User: The target is a ferredoxin from Cyanophyceae, an iron-sulfur protein that carries electrons. Its sequence, possibly one domain of the whole, is: MNSSPIRQVFVCQHLTCSKDGAAKVLATLQQQKIVNVSIKACGCLGLCGSGPIVVVFPDNVYYWHVTPKKALAIIETHLLGNVEIPSMMHPRLHPN
The starting binder, a nanobody, is: EVQLVESGGGLVQAGGSLRLSCVASGITISDHATAWYRQPPGNERDWVATIIHRTLTYADSVKGRFTVSRDNAKNTLYLQMNSLEPEDTATYYCWDLAYNIWGQGTLVTVSS

Predicted structure:
């Protein structure tokens, strides 16, 4: 139906959070080759209390408290299925 | 083509103030997550402040002293730095997440 849009996905690296979560989230996202999707680490966004953070561009969607399971959901629903996941969005960055 | 240019750095005595500017070209800064970082001499680059949409966040070490703002008409990000301390001495960089690009940096030296 729809072609895969070009996307950039960033996983925020937090010094305080990276040992427990962000590295695994990044690895989980990178396990699957997704056409037209780039998946990279990025520096701290100052949202460490909300981490791990996964950002999807150009969609401009910020997911928070991402676990490896949630990363798989992002792959299946958002990156492959082209449907955002509102329940996982950062509430302060995505007010109703 | 896409470029960030910082300015406003200089030498200031402790307790003083400076305002840094980051002028963007080739992108519309209001649509992006943008941030200030700093690199003290001989150290790694540290996060200072971020603006995403209307949300502002600050490193604990600068809260209450630094204010980030954005002028969308001028496509410019600002960092107002007050009550400067010698520990604030660093090269300050602005950064755009979507393009993952940095400016060239502007040096701030705070003397005691």
């Amino acid at each position: 139906m729809n072609s895969s849009p070009i996307r950039q996905v960033f996983v925020c690296q937090h010094l305080t959070c990276s040992k427990d979560g962000a590295a695994k989230v990044l690895a989980t996202l990178q396990q699957q080759k997704i056409v037209n999707v780039s998946i990279k680490a990025c520096g701290c966004l100052g949202l460490c209390g909300s981490g791990p953070i996964v950002v999807v561009f150009p969609d401009n969607v910020y997911y928070w408290h991402v676990t490896p399971k949630k990363a798989l959901a992002i792959i299946e629903t958002h990156l492959l299925g082209n449907v955002e996941i509102p329940s996982m969005m950062h509430p302060r960055l995505h007010p109703n | 083509e896409v470029q960030l240019v910082e300015s406003g750095g200089g030498l200031v005595q402790a307790g003083g103030s400076l305002r840094l500017s980051c002028v963007a070209s080739g992108i519309t800064i209001s649509d992006h997550a943008t941030a200030w970082y700093r690199q003290p001499p001989g150290n790694e680059r540290d996060w200072v402040a971020t603006i995403i949409h209307r949300t502002l966040t600050y490193a604990d070490s600068v809260k209450g002293r630094f204010t980030v703002s954005r002028d969308n008409a001028k496509n410019t990000l600002y960092l107002q730095m007050n009550s400067l301390e010698p520990e604030d001495t660093a090269t300050y960089y602005c950064w755009d997440l979507a393009y993952n690009i940095w400016g060239q940096g502007t040096l701030v030296t705070v003397s005691s």
How does it sit on the target?

Expert: Nothing here comes from the bench: the structures and every effect on binding are a model's predictions. In the modelled pose, CDR3 lies on a nonpolar patch. The binder's L97 touches target residues F10, C42, L45, V55 and F57, W95 covers C42 and L45, A98 meets F57 and makes a backbone hydrogen bond to Q8, and N100 rests on F10. CDR2 covers a second area: T50 and T57 hydrogen-bond to the backbone of L45, while I52 reaches Y62 and L93 and T55 touches L93. From the framework, W47 covers C44, L45 and G46, and Y37 hydrogen-bonds to the backbone of C44.

User: Take the mutant I52V + L97F, which changes those CDR2 and CDR3 contacts with Y62 and L93, and with the F10 to F57 patch. Up, down, or flat: predicted binding?

Expert: Down. The model gives no pose firm enough to show what V52 or F97 touches. Valine is smaller than isoleucine and phenylalanine bulkier than leucine, so either may fit its neighbors less well. The starting design remains the incumbent.

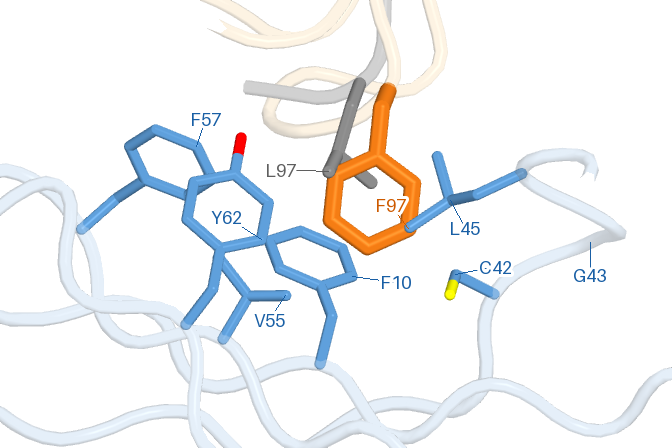
L97F on the binder, with the old side chain gray, the new one orange and target residues including F10, C42, L45, V55 and F57 blue. Dashes in these pictures mark polar contacts in a single prediction; the text goes by what most predictions agree on, which may be fewer bonds.

User: Next, H53R + T57F + A98M. In CDR2, H53 only grazes N60, Y62 and L93, and T57 bonds to the L45 backbone and touches G46. In CDR3, A98 has its Q8 bond and F57 contact. Estimate whether this improves, impairs, or maintains binding.

Expert: Likely improves, by prediction. R53 hydrogen-bonds to the backbones of N60 and L93. F57 gives up the L45 bond but covers G46, L47, R92 and L93. M98 touches F57 and P58, without the bond to Q8, and the binder's A33 now meets Y62. The larger side chains probably cover more of the target, though the gain can't be divided among them. This mutant becomes the incumbent.

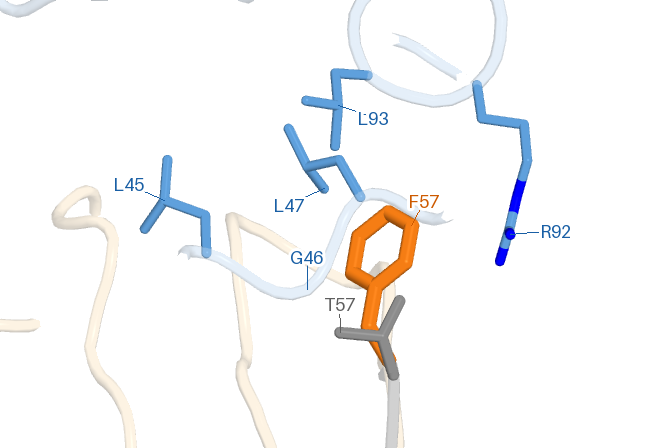
T57F on the binder, beside target residues L45, G46, L47, R92 and L93.

User: On that incumbent, T50I + F57M + L97I. T50 bonds to the L45 backbone and touches L45 itself, F57 covers G46, L47, R92 and L93, and L97 sits on its five-residue patch. Is predicted binding worse or better?

Expert: Much worse. No new contacts can be read, because the modelled pose is too uncertain. One likely contributor is I50, whose side chain can't make the hydrogen bond T50 made, but three substitutions came together. The incumbent stays.

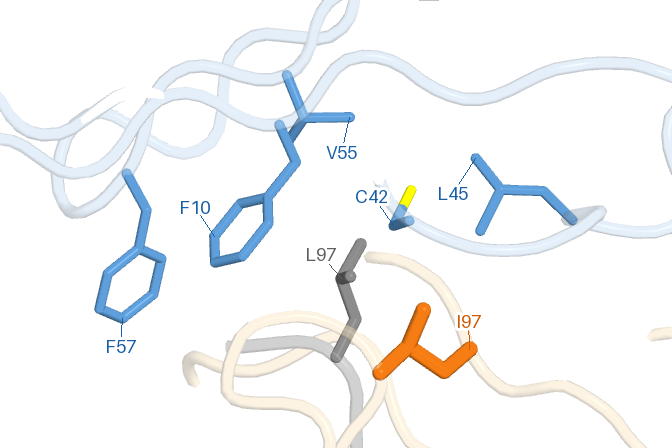
L97I on the binder, beside target residues F10, C42, L45, V55 and F57.

User: Now D31N + R53H + F57T, the last two restoring starting residues. D31, in CDR1, makes a backbone hydrogen bond to N60; R53 bonds to the N60 and L93 backbones; F57 covers G46, L47, R92 and L93. Does this damage the interface?

Expert: No, predicted binding likely holds, at about the same level. N31 just brushes N60, and H53 is back to light contact with N60, Y62 and L93. T57 recovers its bond to the L45 backbone and touches G46. These contacts look thinner, so they don't explain why binding holds. With no gain, the mutant isn't carried forward.

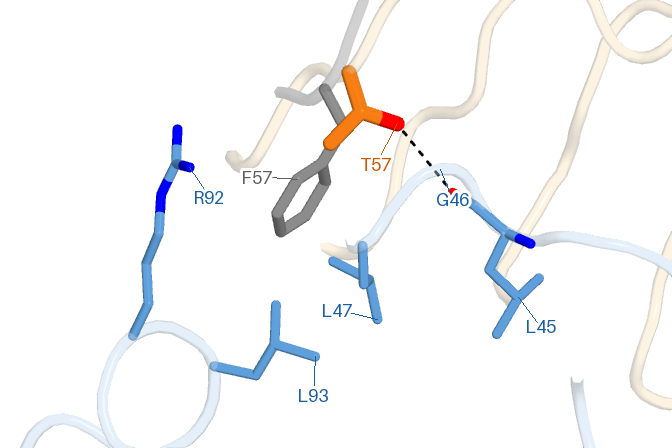
F57T on the binder, beside target residues L45, G46, L47, R92 and L93.

User: I52Q + R53L, then. I52 touches L47, Y62 and L93, and R53 has its two backbone bonds. Up, down, or flat for predicted binding?

Expert: Down, and by a lot. Q52 hydrogen-bonds to Y62 and lies against it, but loses L47 and L93. L53 touches N60, Y62 and L93 without hydrogen bonds, which a leucine side chain can't form. A33 also loses Y62, and T50 its packing against L45. The lost polar and nonpolar contacts may both matter. The incumbent stands.

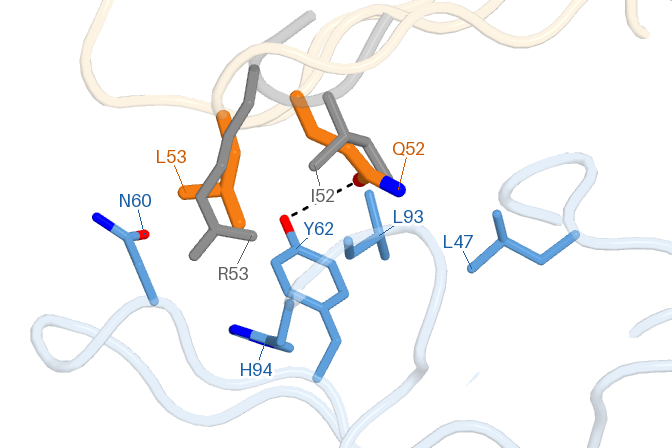
I52Q and R53L on the binder, beside target residues L47, N60, Y62, L93 and H94.

User: What about R53H + F57S + L97F? The old residues are the arginine bonded to N60 and L93, the phenylalanine over G46, L47, R92 and L93, and the leucine on the F10 to F57 patch. Estimate the effect.

Expert: Likely impairs, with a large predicted drop. Again the model settles on no pose whose contacts can be trusted. Serine is small and polar, so it probably can't replace the surface F57 covered, but the blame can't be assigned to one position. The incumbent is unchanged.

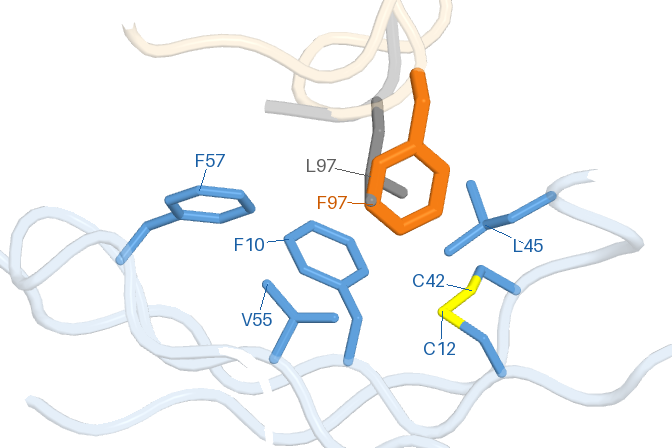
L97F on the binder, in the second set of edits to include it, beside target residues F10, C12, C42, L45, V55 and F57.

User: S30D + N100D adds two acids, one in CDR1 and one in CDR3. Neither S30 nor N100 has a steady contact in the incumbent. Is predicted binding better or worse?

Expert: Better. D100 forms a salt bridge with the target's K40 and rests on F10. D30 still touches nothing steadily, and T50 loses its packing against L45 but keeps its backbone bond. A negative charge meeting a lysine is the likely reason, although S30D was not tested separately. Both substitutions are carried forward.

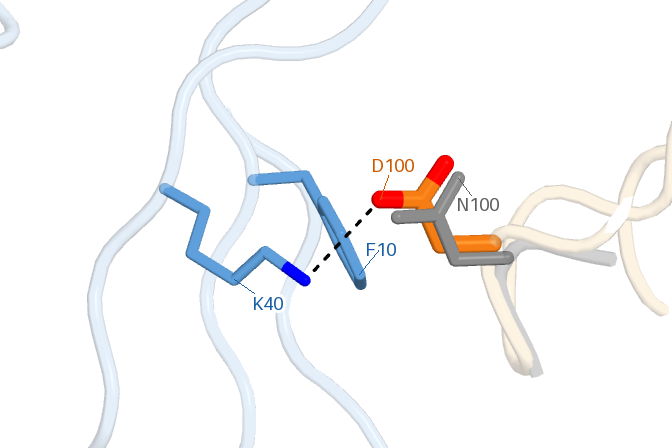
N100D on the binder, beside target residues F10 and K40.

User: On the new incumbent, T34Q + T50S. T34, in CDR1, has no steady contact; T50 bonds to the L45 backbone. Would you be able to tell me whether this damages the interface?

Expert: No, it likely benefits predicted binding. S50 keeps the bond to the L45 backbone, and Q34 still makes no steady contact. Nearby, I52 now reaches L45, and R53 lies against Y62 and L93 as well as bonding. Serine is smaller than threonine, which may let its neighbors settle closer, but T34Q came with it. This mutant is the new incumbent.

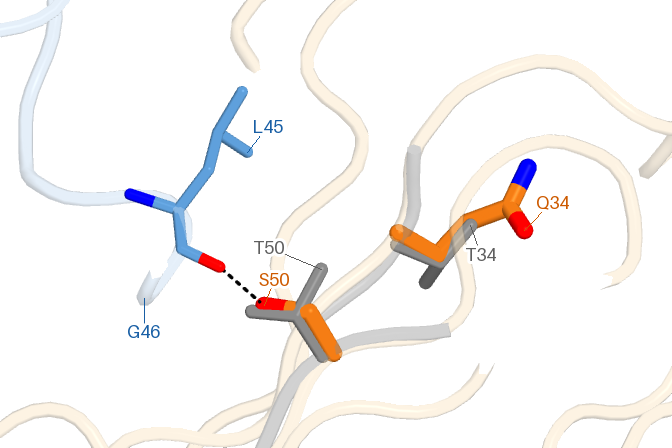
T50S and T34Q on the binder, beside target residues L45 and G46.

User: T28S + R54E + T55V: T28 in CDR1 and R54 in CDR2 have no steady contact, while T55 bonds to the R92 backbone and touches L93. Up, down, or flat?

Expert: Down, in the prediction. V55 still touches L93 but loses the bond to R92, as valine has no polar group in its side chain. S28 and E54 contact nothing steadily. R53 gains packing against N60, while M98 loses P58 and D100 loses F10. Which substitution is to blame isn't clear. The incumbent holds.

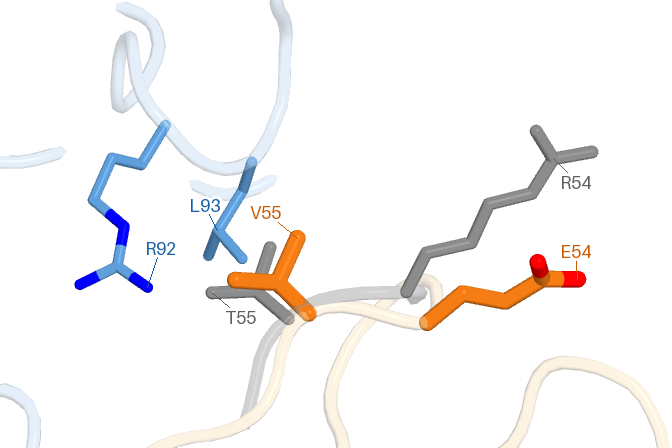
T55V and R54E on the binder, beside target residues R92 and L93.

User: Then leave T55 alone and make just T28S + R54E, at the same two contact-free positions. Does that improve, impair, or maintain binding?

Expert: Likely impairs, by prediction. S28 and E54 remain without steady contacts, and the same changes appear elsewhere: R53 gains N60, M98 loses P58 and D100 loses F10. So the decline doesn't require T55V, whose own effect stays open. R54E reverses a charge, but the contacts don't show why that would matter. The incumbent stays.

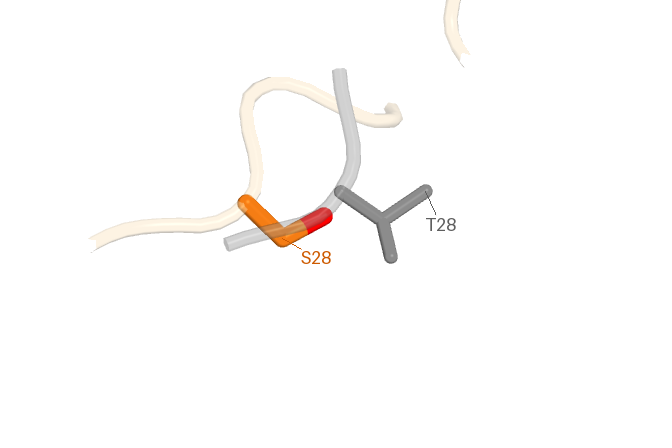
T28S on the binder, with no target residue close enough to be drawn.

User: R53H + F57T again, this time without D31N and on the current incumbent. R53 bonds to the N60 and L93 backbones and lies against Y62, L93 and H94; F57 covers L47, R92 and L93. Better or worse?

Expert: Much worse, by prediction. H53 keeps Y62 and L93 but loses both bonds and H94. T57 bonds to the L45 backbone and touches G46, giving up F57's three contacts, and W95 loses G43. Less contact is the likely reason. The same pair, alongside D31N, left an earlier incumbent about level, so its cost seems to depend on the surrounding design. It isn't carried forward.

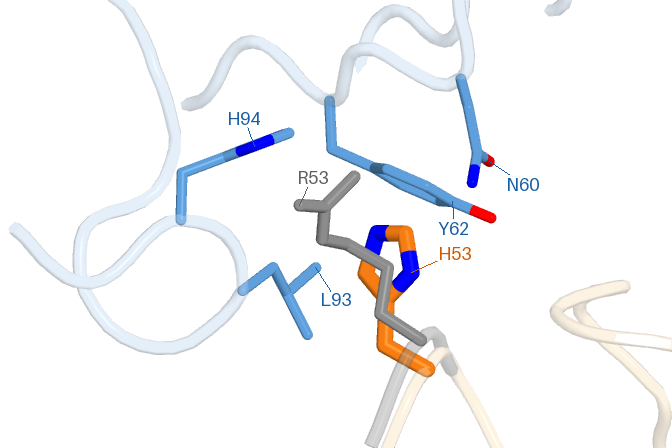
R53H on the binder, beside target residues N60, Y62, L93 and H94.

User: A gentler pair is I52L + R53K. I52 touches L45, L47, Y62 and L93, and R53 has the bonds and contacts just described. Does this damage the interface?

Expert: Yes, predicted binding likely suffers. L52 touches the same four residues. K53 keeps the positive charge, the N60 bond and its packing, but loses the bond to the L93 backbone. H32 also loses F57, W95 loses G43 and L97 loses V55. The missing bond may contribute, though the pair wasn't separated. The incumbent remains.

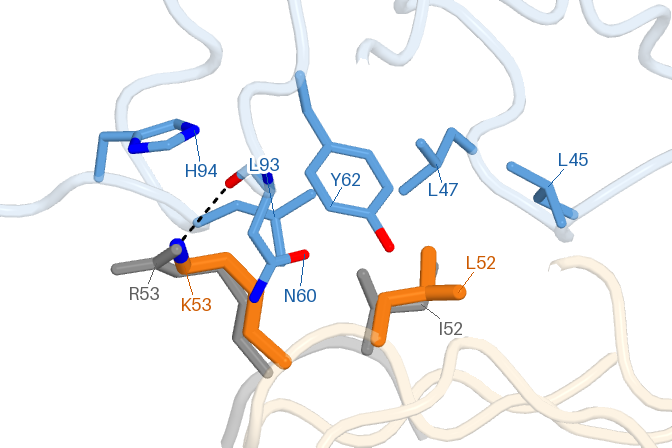
R53K and I52L on the binder, beside target residues L45, L47, N60, Y62, L93 and H94.

User: H32N + L97V: H32, in CDR1, touches F57, and L97 still spans F10, C42, L45, V55 and F57. Up, down, or flat?

Expert: Predicted down. N32 still touches F57, but V97 does too and reaches nothing else on the patch. Valine is smaller than leucine, which probably explains the lost contacts, though H32N may add to the cost. No change to the incumbent.

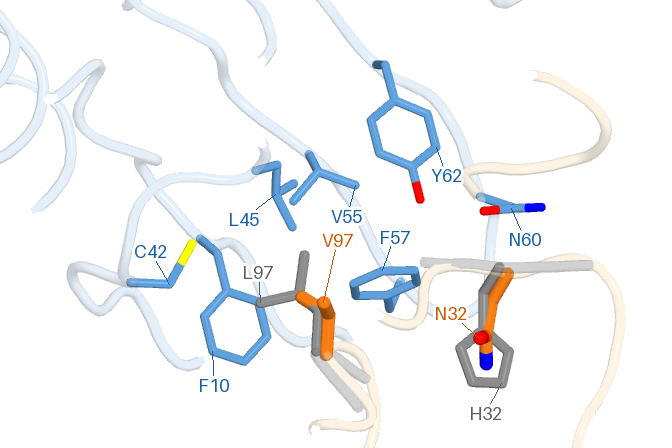
L97V and H32N on the binder, beside target residues including F10, C42, L45, V55 and F57.

User: D31Q + S50R + L97M, where D31's side chain bonds to N60, S50 bonds to the L45 backbone and L97 sits on its patch. Your estimate?

Expert: Likely impairs, and severely, by prediction. The whole binder shifts. Q31 touches N60 and makes a backbone bond to Y62, R50 bonds to the L45 and G46 backbones and presses on G46, and M97 keeps only L45. M98 gains F10 and V55, and Y99 bonds to Q8, but Y37 loses its C44 bond and W47 loses L45 and G46. Arginine is far larger than serine and may not fit without that shift. The incumbent stays.

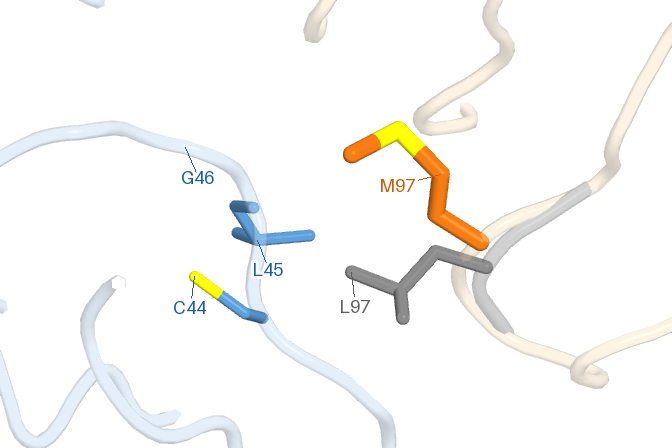
L97M on the binder, with the old binder laid onto the new pose, beside target residues C44, L45 and G46.

User: S50T + L56P + M98R. S50 has its L45 bond, L56 in CDR2 brushes R92, and M98 touches F57 and P58 with a backbone bond to Q8. Is predicted binding worse or better?

Expert: Worse. T50 keeps the bond and adds packing against L45, P56 touches nothing steadily, and R98 retains all of M98's contacts. However, I52 loses L45 and L47, and R53 loses Y62. A charged arginine beside nonpolar F57 and P58 may be unfavorable, but the three effects can't be separated. The incumbent holds.

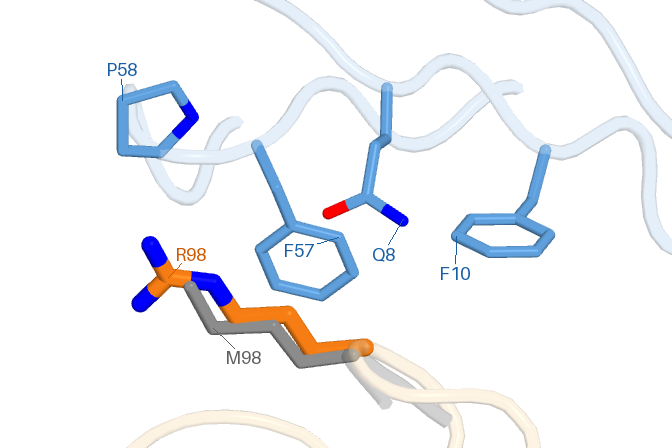
M98R on the binder, beside target residues Q8, F10, F57 and P58.

User: D31T + F57Y, replacing the aspartate bonded to N60 and the phenylalanine over L47, R92 and L93. Does it damage the interface?

Expert: Yes, predicted binding likely suffers. T31 bonds to N60 through its backbone instead of its side chain, and Y57 touches the same three residues as F57. The contacts barely explain the drop; the lost charge at 31 or the added hydroxyl at 57 could contribute. The incumbent is kept.

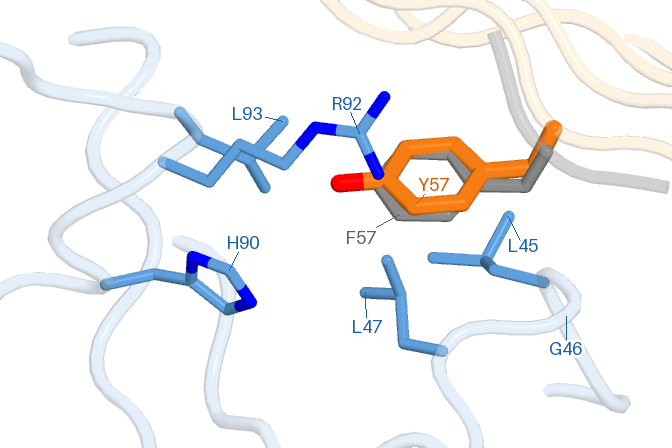
F57Y on the binder, beside target residues including L47, R92 and L93.

User: S50T + F57N: the serine bonded to the L45 backbone, and the same phenylalanine. Up, down, or flat?

Expert: Down, again by prediction. T50 keeps its bond and adds L45 packing, but N57 touches only G46. R53 loses Y62 and H94, and W95 loses G43. Asparagine is smaller than phenylalanine and polar, so it likely covers the nonpolar surface poorly. The incumbent stays.

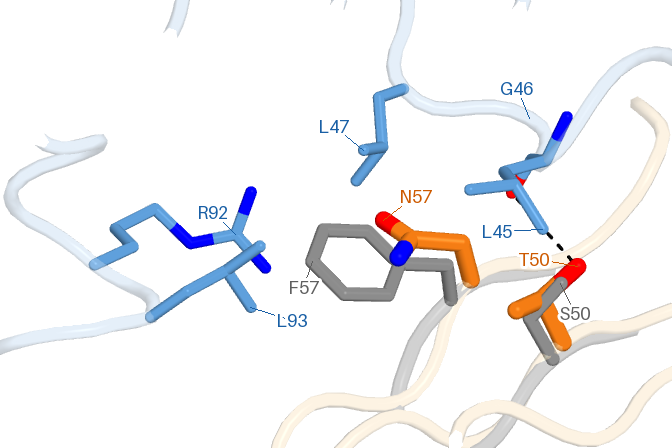
F57N and S50T on the binder, beside target residues L45, G46, L47, R92 and L93.

User: Which design stands at the end?

Expert: The mutant that added T34Q + T50S, which also carries H53R, T57F, A98M, S30D and N100D. Its predicted binding is far better than the starting design's, and its modelled interface is confident.
The final sequence is: EVQLVESGGGLVQAGGSLRLSCVASGITIDDHAQAWYRQPPGNERDWVASIIRRTLFYADSVKGRFTVSRDNAKNTLYLQMNSLEPEDTATYYCWDLMYDIWGQGTLVTVSS

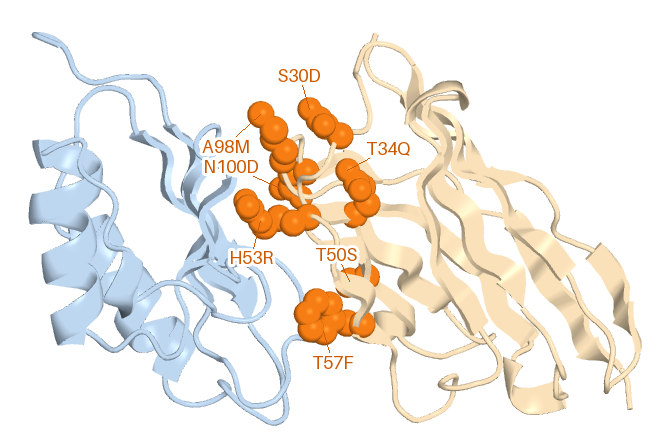
The whole final complex, target pale blue and binder pale orange, with side chains that differ from the start as orange spheres.

User: So what does this target want from a binder?

Expert: The predictions favor a nonpolar CDR3 core. Leucine at 97 suits the F10, C42, L45, V55 and F57 patch; phenylalanine, isoleucine, valine and methionine all appeared in weaker mutants, though never alone. Methionine at 98 suits F57 and P58, and an acid at 100 can pair with K40.

In CDR2, they favor arginine at 53 for the N60 and L93 backbones, and phenylalanine at 57 over L47, R92 and L93. Histidine and threonine there held level once, but fell far behind in the later design. Position 50 seems to want a small hydroxyl side chain that bonds to the L45 backbone: serine is in the best design, and the mutants with isoleucine or arginine fell far. Isoleucine at 52 is best kept, since valine, glutamine and leucine all came with losses.

Aspartate at 31 is a reasonable choice, though asparagine came in a mutant that held level. Avoid assuming that contact-free positions are free to change: T28S + R54E lowered predicted binding without touching the target. Y37, W47 and W95 also carry contacts, but no substitution tested them. Most substitutions came in groups, so these are preferences to test, not settled rules.